# Side-chain swaps in a minibinder against RsmD

The target is the 16S rRNA (guanine(966)-N(2))-methyltransferase RsmD from a Clostridiales bacterium.

Target sequence: MRVVSGSARGTKLSSIDSLSTRPTQDRVKESLFNIIFDKIYECSFLDLFAGSGAIGIEALSRGANFATFCDINKESLEFVKSNLIKTKLIDKARVYNLDYKKYLKETKEKFDIIFIDPPYKADISVDALRMIKENELLKRDGFVVIETDEYLRDKSELEKITDIEVFDHRKYGRANLIFIK

Starting binder sequence: QGNIIIFVRGKGKTEEEALKKAKEAVEKVSKEEGRILIKVEFITEKNDDGTYTVVAIGHFPYDSKSLKKQ

Structure prediction before any mutation:
Amino acid sequence: MRVVSGSARGTKLSSIDSLSTRPTQDRVKESLFNIIFDKIYECSFLDLFAGSGAIGIEALSRGANFATFCDINKESLEFVKSNLIKTKLIDKARVYNLDYKKYLKETKEKFDIIFIDPPYKADISVDALRMIKENELLKRDGFVVIETDEYLRDKSELEKITDIEVFDHRKYGRANLIFIK
Amino acid sequence: QGNIIIFVRGKGKTEEEALKKAKEAVEKVSKEEGRILIKVEFITEKNDDGTYTVVAIGHFPYDSKSLKKQ
Repeated sequence: MRVVSGSARGTKLSSIDSLSTRPTQDRVKESLFNIIFDKIYECSFLDLFAGSGAIGIEALSRGANFATFCDINKESLEFVKSNLIKTKLIDKARVYNLDYKKYLKETKEKFDIIFIDPPYKADISVDALRMIKENELLKRDGFVVIETDEYLRDKSELEKITDIEVFDHRKYGRANLIFIK
Repeated sequence: QGNIIIFVRGKGKTEEEALKKAKEAVEKVSKEEGRILIKVEFITEKNDDGTYTVVAIGHFPYDSKSLKKQ
């Protein structure tokens, strides 16, 4: 996977899955950042289930002011560190090796954009969203993006929440982006 | 219980000066966060103008209540 645009465009990123480029993931990333184009510059960005950090690093490359990366998996965060070094974006990042629940409960940071793509689909995304709203972690006009390949399940869970607005949804094969404020 | 990774820079006319400033910067972060630095890594880069930048990658414990300023 490569950084698609911005100051680090073309930089090849390492990941836990070193097998190959996944064209669907690149397409989803490119589309996400085209949709949020006018919100990235100087934003505060949270990559809550960072993995290799590809999403948060793309945001930084495109001009985000700061990105926070969270993942419970230490090996994933070694890739985040390595990729931040490769892209020369380290001074705009902070990395937490921490459970998302503990991070969301205890953080005093607020964000313009929070990206949620957890490894398991069973209610984690919706749980994270509830905690984000309960702890008021979005700045004015901030929003959450959920990536899922189980759209109907996640839509059903989202419909149980009364204090949110789904304001956009995009589908790319099996991958879906849900935009929530 | 978790860790925090924080990045800081030092700049100088020499590698030694840049390293010294990077060490000072990460120690300042340790103080401001109220957390003991448990590991640090350094990366040296030569800038276009012939000066040097050293990046310090500081590793801190997340749960360090006894180390935080009260």

All structures and outcomes are computed rather than measured, with each effect taken from a comparison of predicted interfaces.

## Step 1. Positions 4, 5 and 43

Swapping I to T at position 4, I to E at position 5 and I to M at position 43 gives a far poorer predicted binder than the starting baseline. Originally, the binder's first strand rests I4 against target R94 and Y96 and I5 against V95, while its second-strand I43 meets target I85. The variant cannot be placed reliably, possibly because the first strand loses hydrophobic surface.

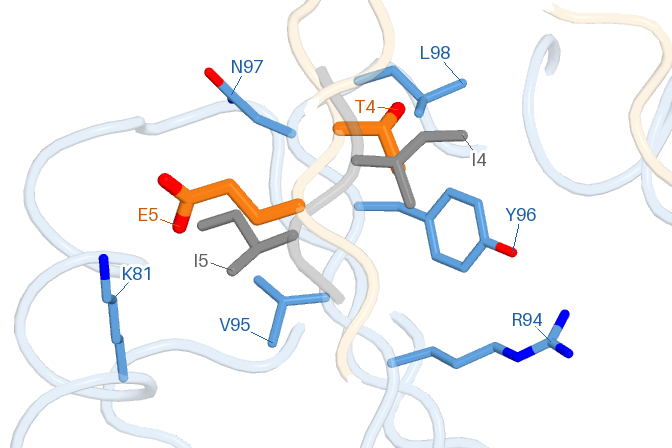
Swaps to T4 and E5 near target R94, V95 and Y96, with old side chains gray, new ones orange and target residues blue. These views use one predicted model apiece and draw its polar contacts as dashes; only those that persist from model to model count as bonds in the text.

## Step 2. Position 33

With E to K at position 33, predicted binding is much poorer. The binder's helix loses its salt bridge to target R94, and binder I4 and I6 also lose contact with that arginine. The glutamate may hold R94 where the strand can pack against it.

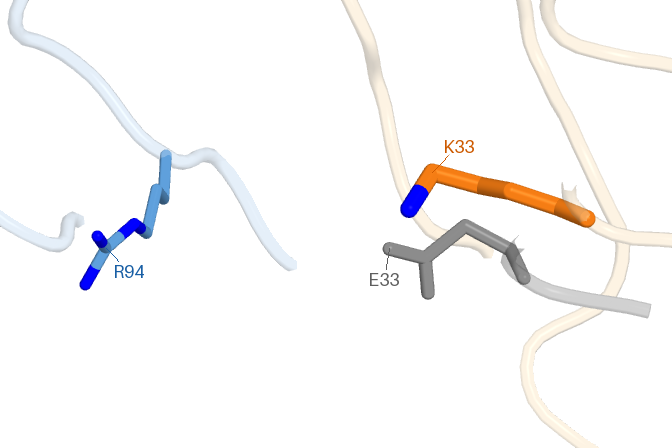
E to K at position 33, beside target R94.

## Step 3. Positions 43, 62 and 63

Together, I to T at position 43, Y to F at position 62 and D to G at position 63 make a poorer predicted binder. Binder T43 loses contact with target I85. In the binder's loop, F62 keeps the ring's packing but not its hydrogen bond to target E106, and G63 gives up a salt bridge to target K102. Any of these losses could contribute.

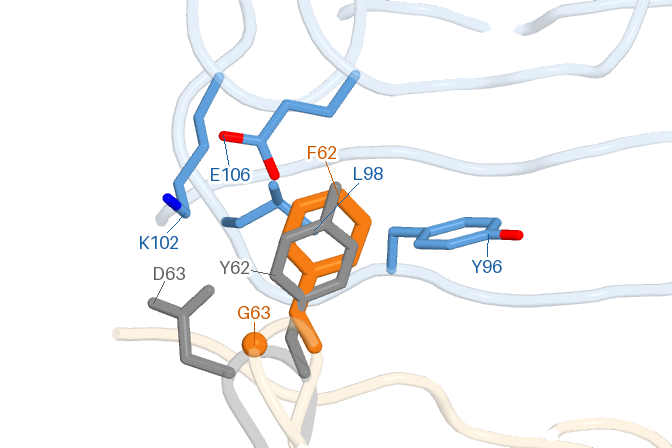
Swaps to F62 and G63, with target Y96, L98, K102 and E106.

## Step 4. Position 33

Changing E to A at position 33 yields a far poorer predicted binder, with no dependable bound arrangement. Alanine removes the bridge to target R94 without adding positive charge, so repulsion alone is unlikely to explain step 2.

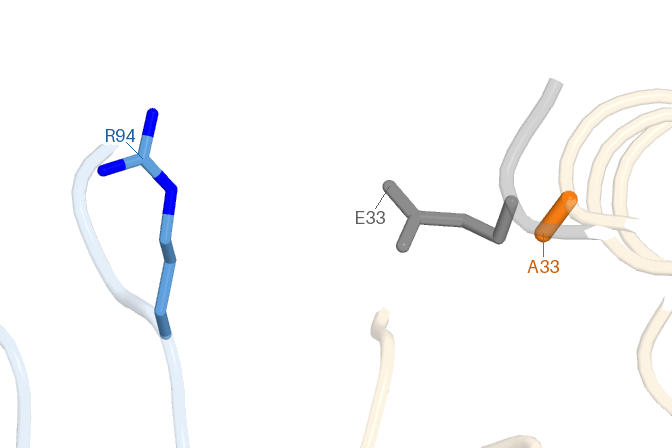
E to A at position 33, beside target R94.

## Step 5. Positions 2, 3 and 9

The swaps are G to N at position 2, N to P at position 3 and R to H at position 9, and predicted binding is far poorer. The modelled placement becomes uncertain. Binder G2 only grazes the target in the baseline, but N3 pairs its backbone with target N97 and R9 forms a salt bridge with target D91. Proline, lacking an amide hydrogen, may disrupt the strand pairing.

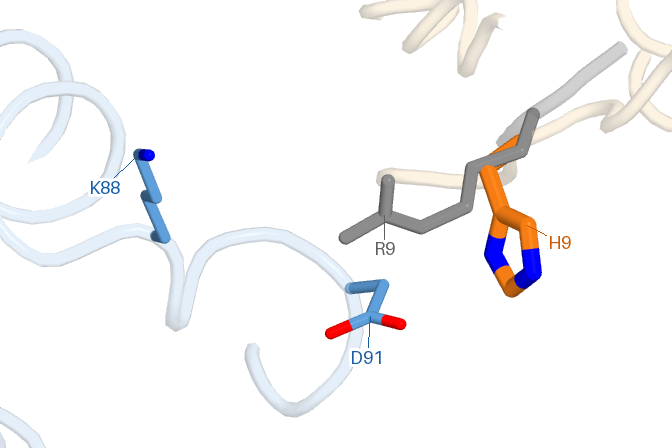
R to H at position 9, near target K88 and D91.

## Step 6. Positions 1, 41 and 55

Combining Q to G at position 1, E to R at position 41 and V to L at position 55 produces a much poorer predicted binder. Binder position 1 stays peripheral and L55 still meets target I90. The likeliest cause is the charge reversal on the second strand, which removes the salt bridge from binder E41 to target K81.

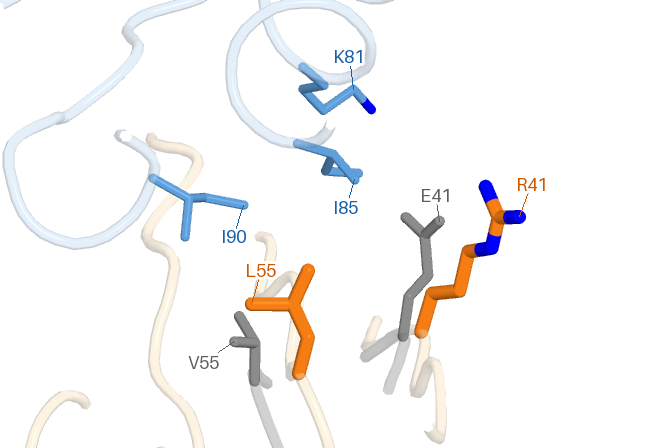
Swaps to R41 and L55, with target K81, I85 and I90.

## Step 7. Positions 3, 5 and 62

A variant with N to T at position 3, I to E at position 5 and Y to N at position 62 is a far poorer predicted binder. No trustworthy complex emerges. In the baseline, binder I5 covers target V95 and Y62 lies against target Y96, L98, K102 and E106. Polar replacements probably suit this packing badly.

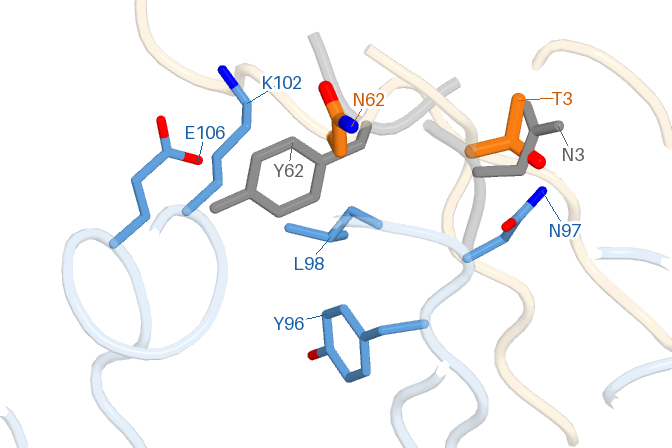
Swaps to T3 and N62, with target Y96, N97, L98, K102 and E106.

## Step 8. Positions 2, 5 and 7

After G to R at position 2, I to F at position 5 and F to D at position 7, predicted binding falls sharply and the docking is uncertain. The baseline's F7 occupies a nonpolar patch of target L84, I90, A93 and V95. Burying aspartate there should be costly, although the other swaps may share responsibility.

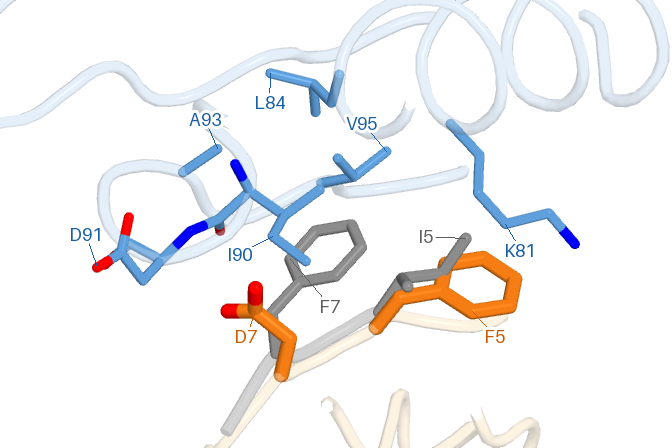
Swaps to F5 and D7, overlaid on the baseline pose near target K81, L84, I90 and V95.

## Step 9. Positions 6, 7 and 41

Swapping I to P at position 6, F to Y at position 7 and E to P at position 41 leaves a far poorer predicted binder that cannot be positioned with confidence. The prolines replace residues that engage target R94 and K81 and may distort two binder strands. Tyrosine also brings a hydroxyl toward the nonpolar patch.

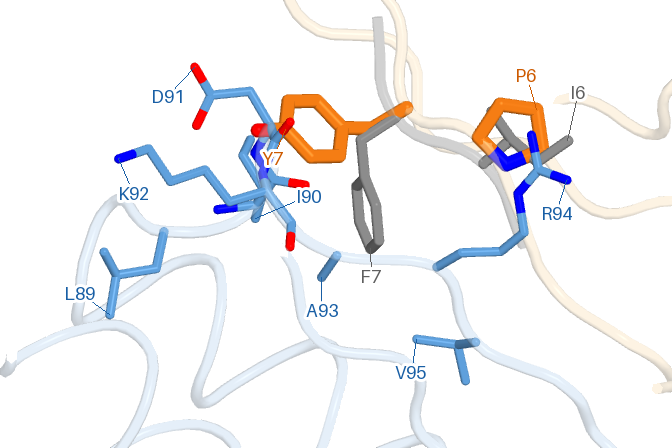
Swaps to P6 and Y7, overlaid on the baseline pose near target I90, A93, R94 and V95.

## Step 10. Position 41

On its own, E to Y at position 41 gives a poorer predicted binder. Target K81 loses its salt bridge and its contact with binder I57. It gains packing from binder I5 and a hydrogen bond from H59, which apparently do not make up for the missing acid.

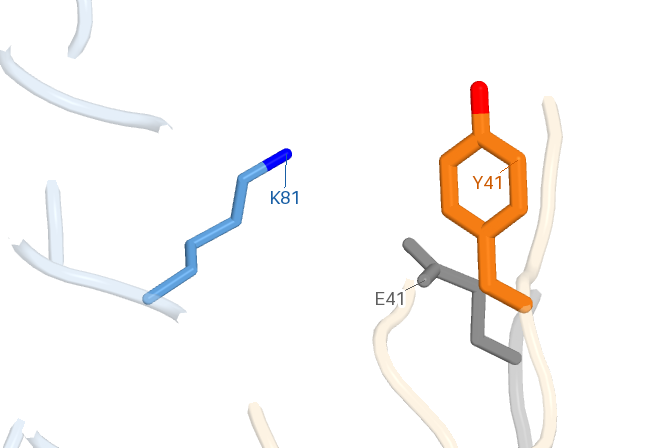
E to Y at position 41, beside target K81.

## Step 11. Position 3

Swapping N to E at position 3 gives a better predicted binder, which becomes the baseline. The backbone hydrogen bond to target N97 persists, while binder I5 and H59 pick up contacts with target K81. Both gains also appear in step 10, so they do not by themselves explain the improvement.

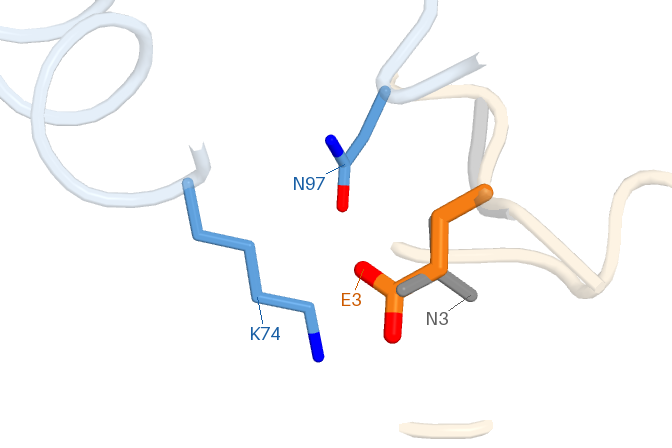
N to E at position 3, with target K74 and N97.

## Step 12. Position 62

With Y to I at position 62, the design is a poorer predicted binder. Isoleucine keeps target Y96 and L98 but loses K102 and E106, although binder L67 now meets E106. The smaller, branched side chain seems unable to span the target's strand and helix.

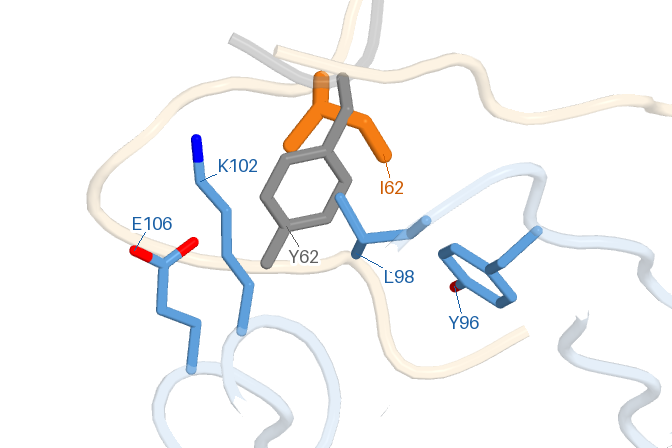
Y to I at position 62, with target Y96, L98, K102 and E106.

## Step 13. Positions 9, 55 and 62

The swaps R to K at position 9, V to I at position 55 and Y to L at position 62 weaken predicted binding. Binder K9 retains the bridge to target D91, and I55 adds target I85 to its contact with I90. Binder L62 loses target K102 and E106, making it the most plausible cause.

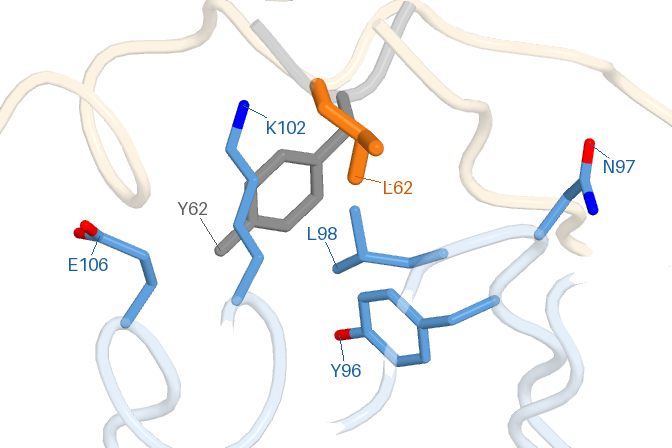
Y to L at position 62, with target Y96, L98, K102 and E106.

## Step 14. Position 9

Changing R to M at position 9 leaves predicted binding about the same, and the baseline stands. Methionine rests against target D91, giving up the salt bridge and the contact with target I90. That charge pair appears dispensable.

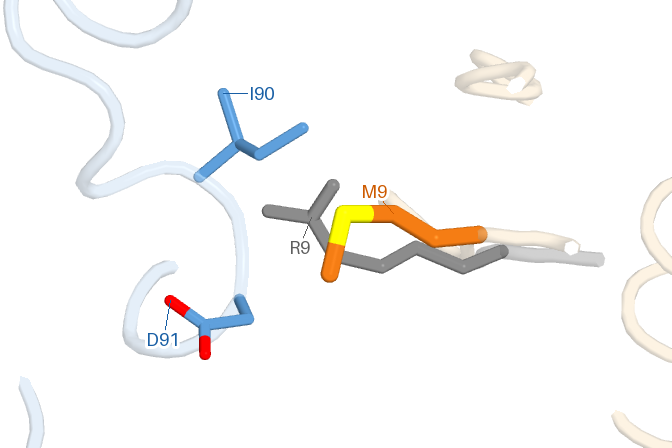
R to M at position 9, near target I90 and D91.

## Step 15. Positions 7, 45 and 62

Together, F to L at position 7, E to Q at position 45 and Y to F at position 62 make a better predicted binder, and all three enter the baseline. Binder F7 touches target K81, L84, I90 and V95, whereas L7 settles on I85 and I90. Binder Q45 brushes target I85, where E45 has no stable partner. Binder F62 keeps the ring's packing without the hydrogen bond to target E106. Leucine may fit its patch better, but no single swap can be credited.

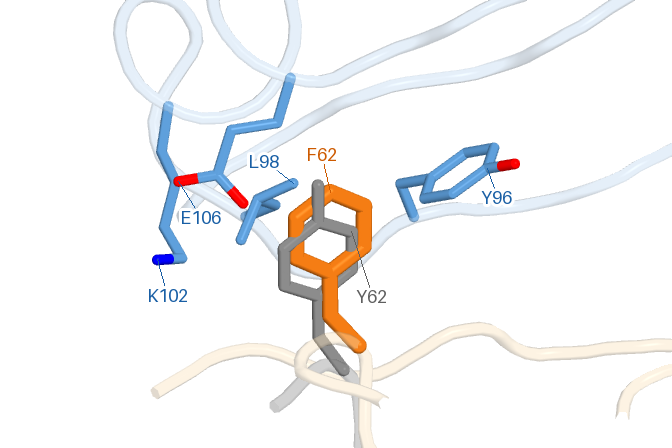
Y to F at position 62, with target Y96, L98, K102 and E106.

## Step 16. Position 7

Swapping L to V at position 7 results in a far poorer predicted binder. Valine keeps target I90 but trades I85 for D91, and binder I5, I6 and R9 each lose a packing contact. The shorter side chain may shift the whole strand, despite new contacts from binder I43 and I57 to target I85.

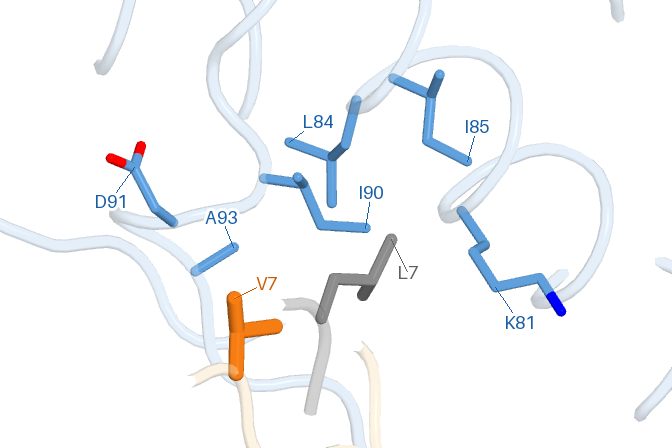
L to V at position 7, near target L84, I85, I90 and D91.

## Step 17. Position 8

After V to T at position 8, predicted binding is essentially unchanged, and the baseline keeps valine. Both similarly shaped residues only skim target I90, which may explain why the hydroxyl matters little.

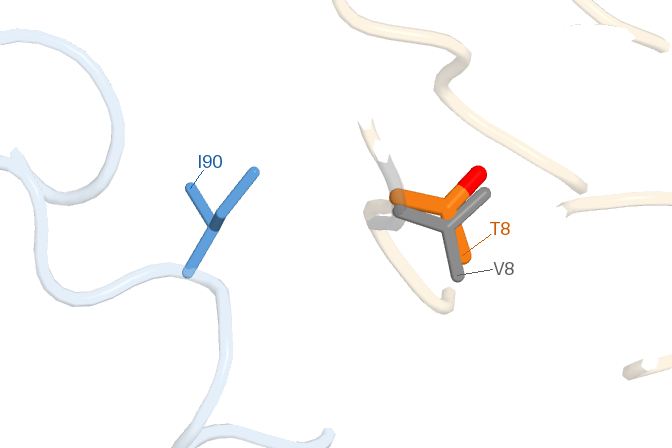
V to T at position 8, beside target I90.

## Step 18. Position 62

The swap F to L at position 62 makes a poorer predicted binder. Leucine still meets target Y96, L98 and K102 but misses E106, and binder D63 loses its bridge to K102. As with isoleucine, an aliphatic side chain seems to cover this site less well than a ring.

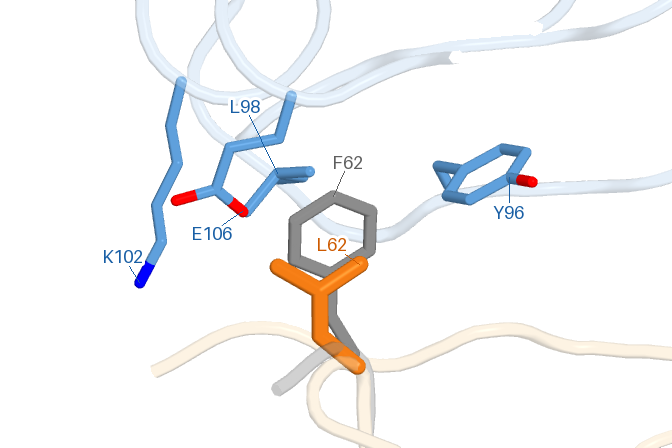
F to L at position 62, with target Y96, L98, K102 and E106.

## The final design and what the predictions favor

The best design comes from step 15, carries E3, L7, Q45 and F62, and is a far better predicted binder than the start, with a confidently modelled interface.

Final binder sequence: QGEIIILVRGKGKTEEEALKKAKEAVEKVSKEEGRILIKVEFITQKNDDGTYTVVAIGHFPFDSKSLKKQ

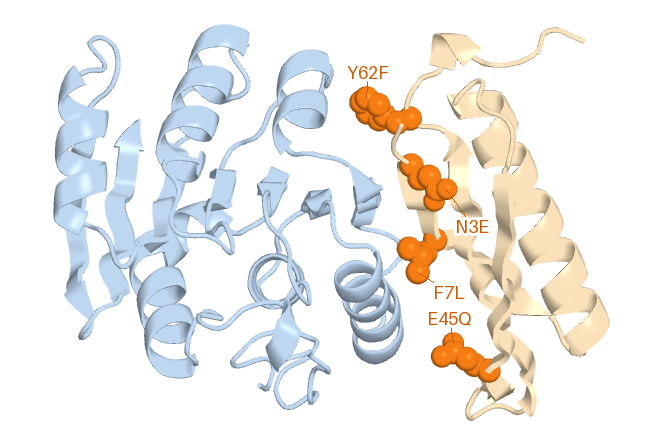
The final complex, with the target pale blue, the binder pale orange and side chains that differ from the start as orange spheres.

The predictions favor a binder strand that pairs its backbone with target V95 and N97 through positions 5 and 3, with glutamate preferred over asparagine at 3. Hydrophobic residues at binder positions 4 to 7 supply the packing, with L7 and V55 covering target I85 and I90. Acidic side chains are favored at binder positions 33 and 41, opposite target R94 and K81, as is an aromatic ring at 62 that spans target Y96, L98, K102 and E106. Binder positions 8 and 9 tolerate threonine and methionine, respectively.

Single swaps argue against removing the acid at 33 or 41, shortening position 7 to valine, or making position 62 aliphatic. Prolines in the strands and acids at 5 or 7 also look unfavorable, though that evidence comes only from combined swaps.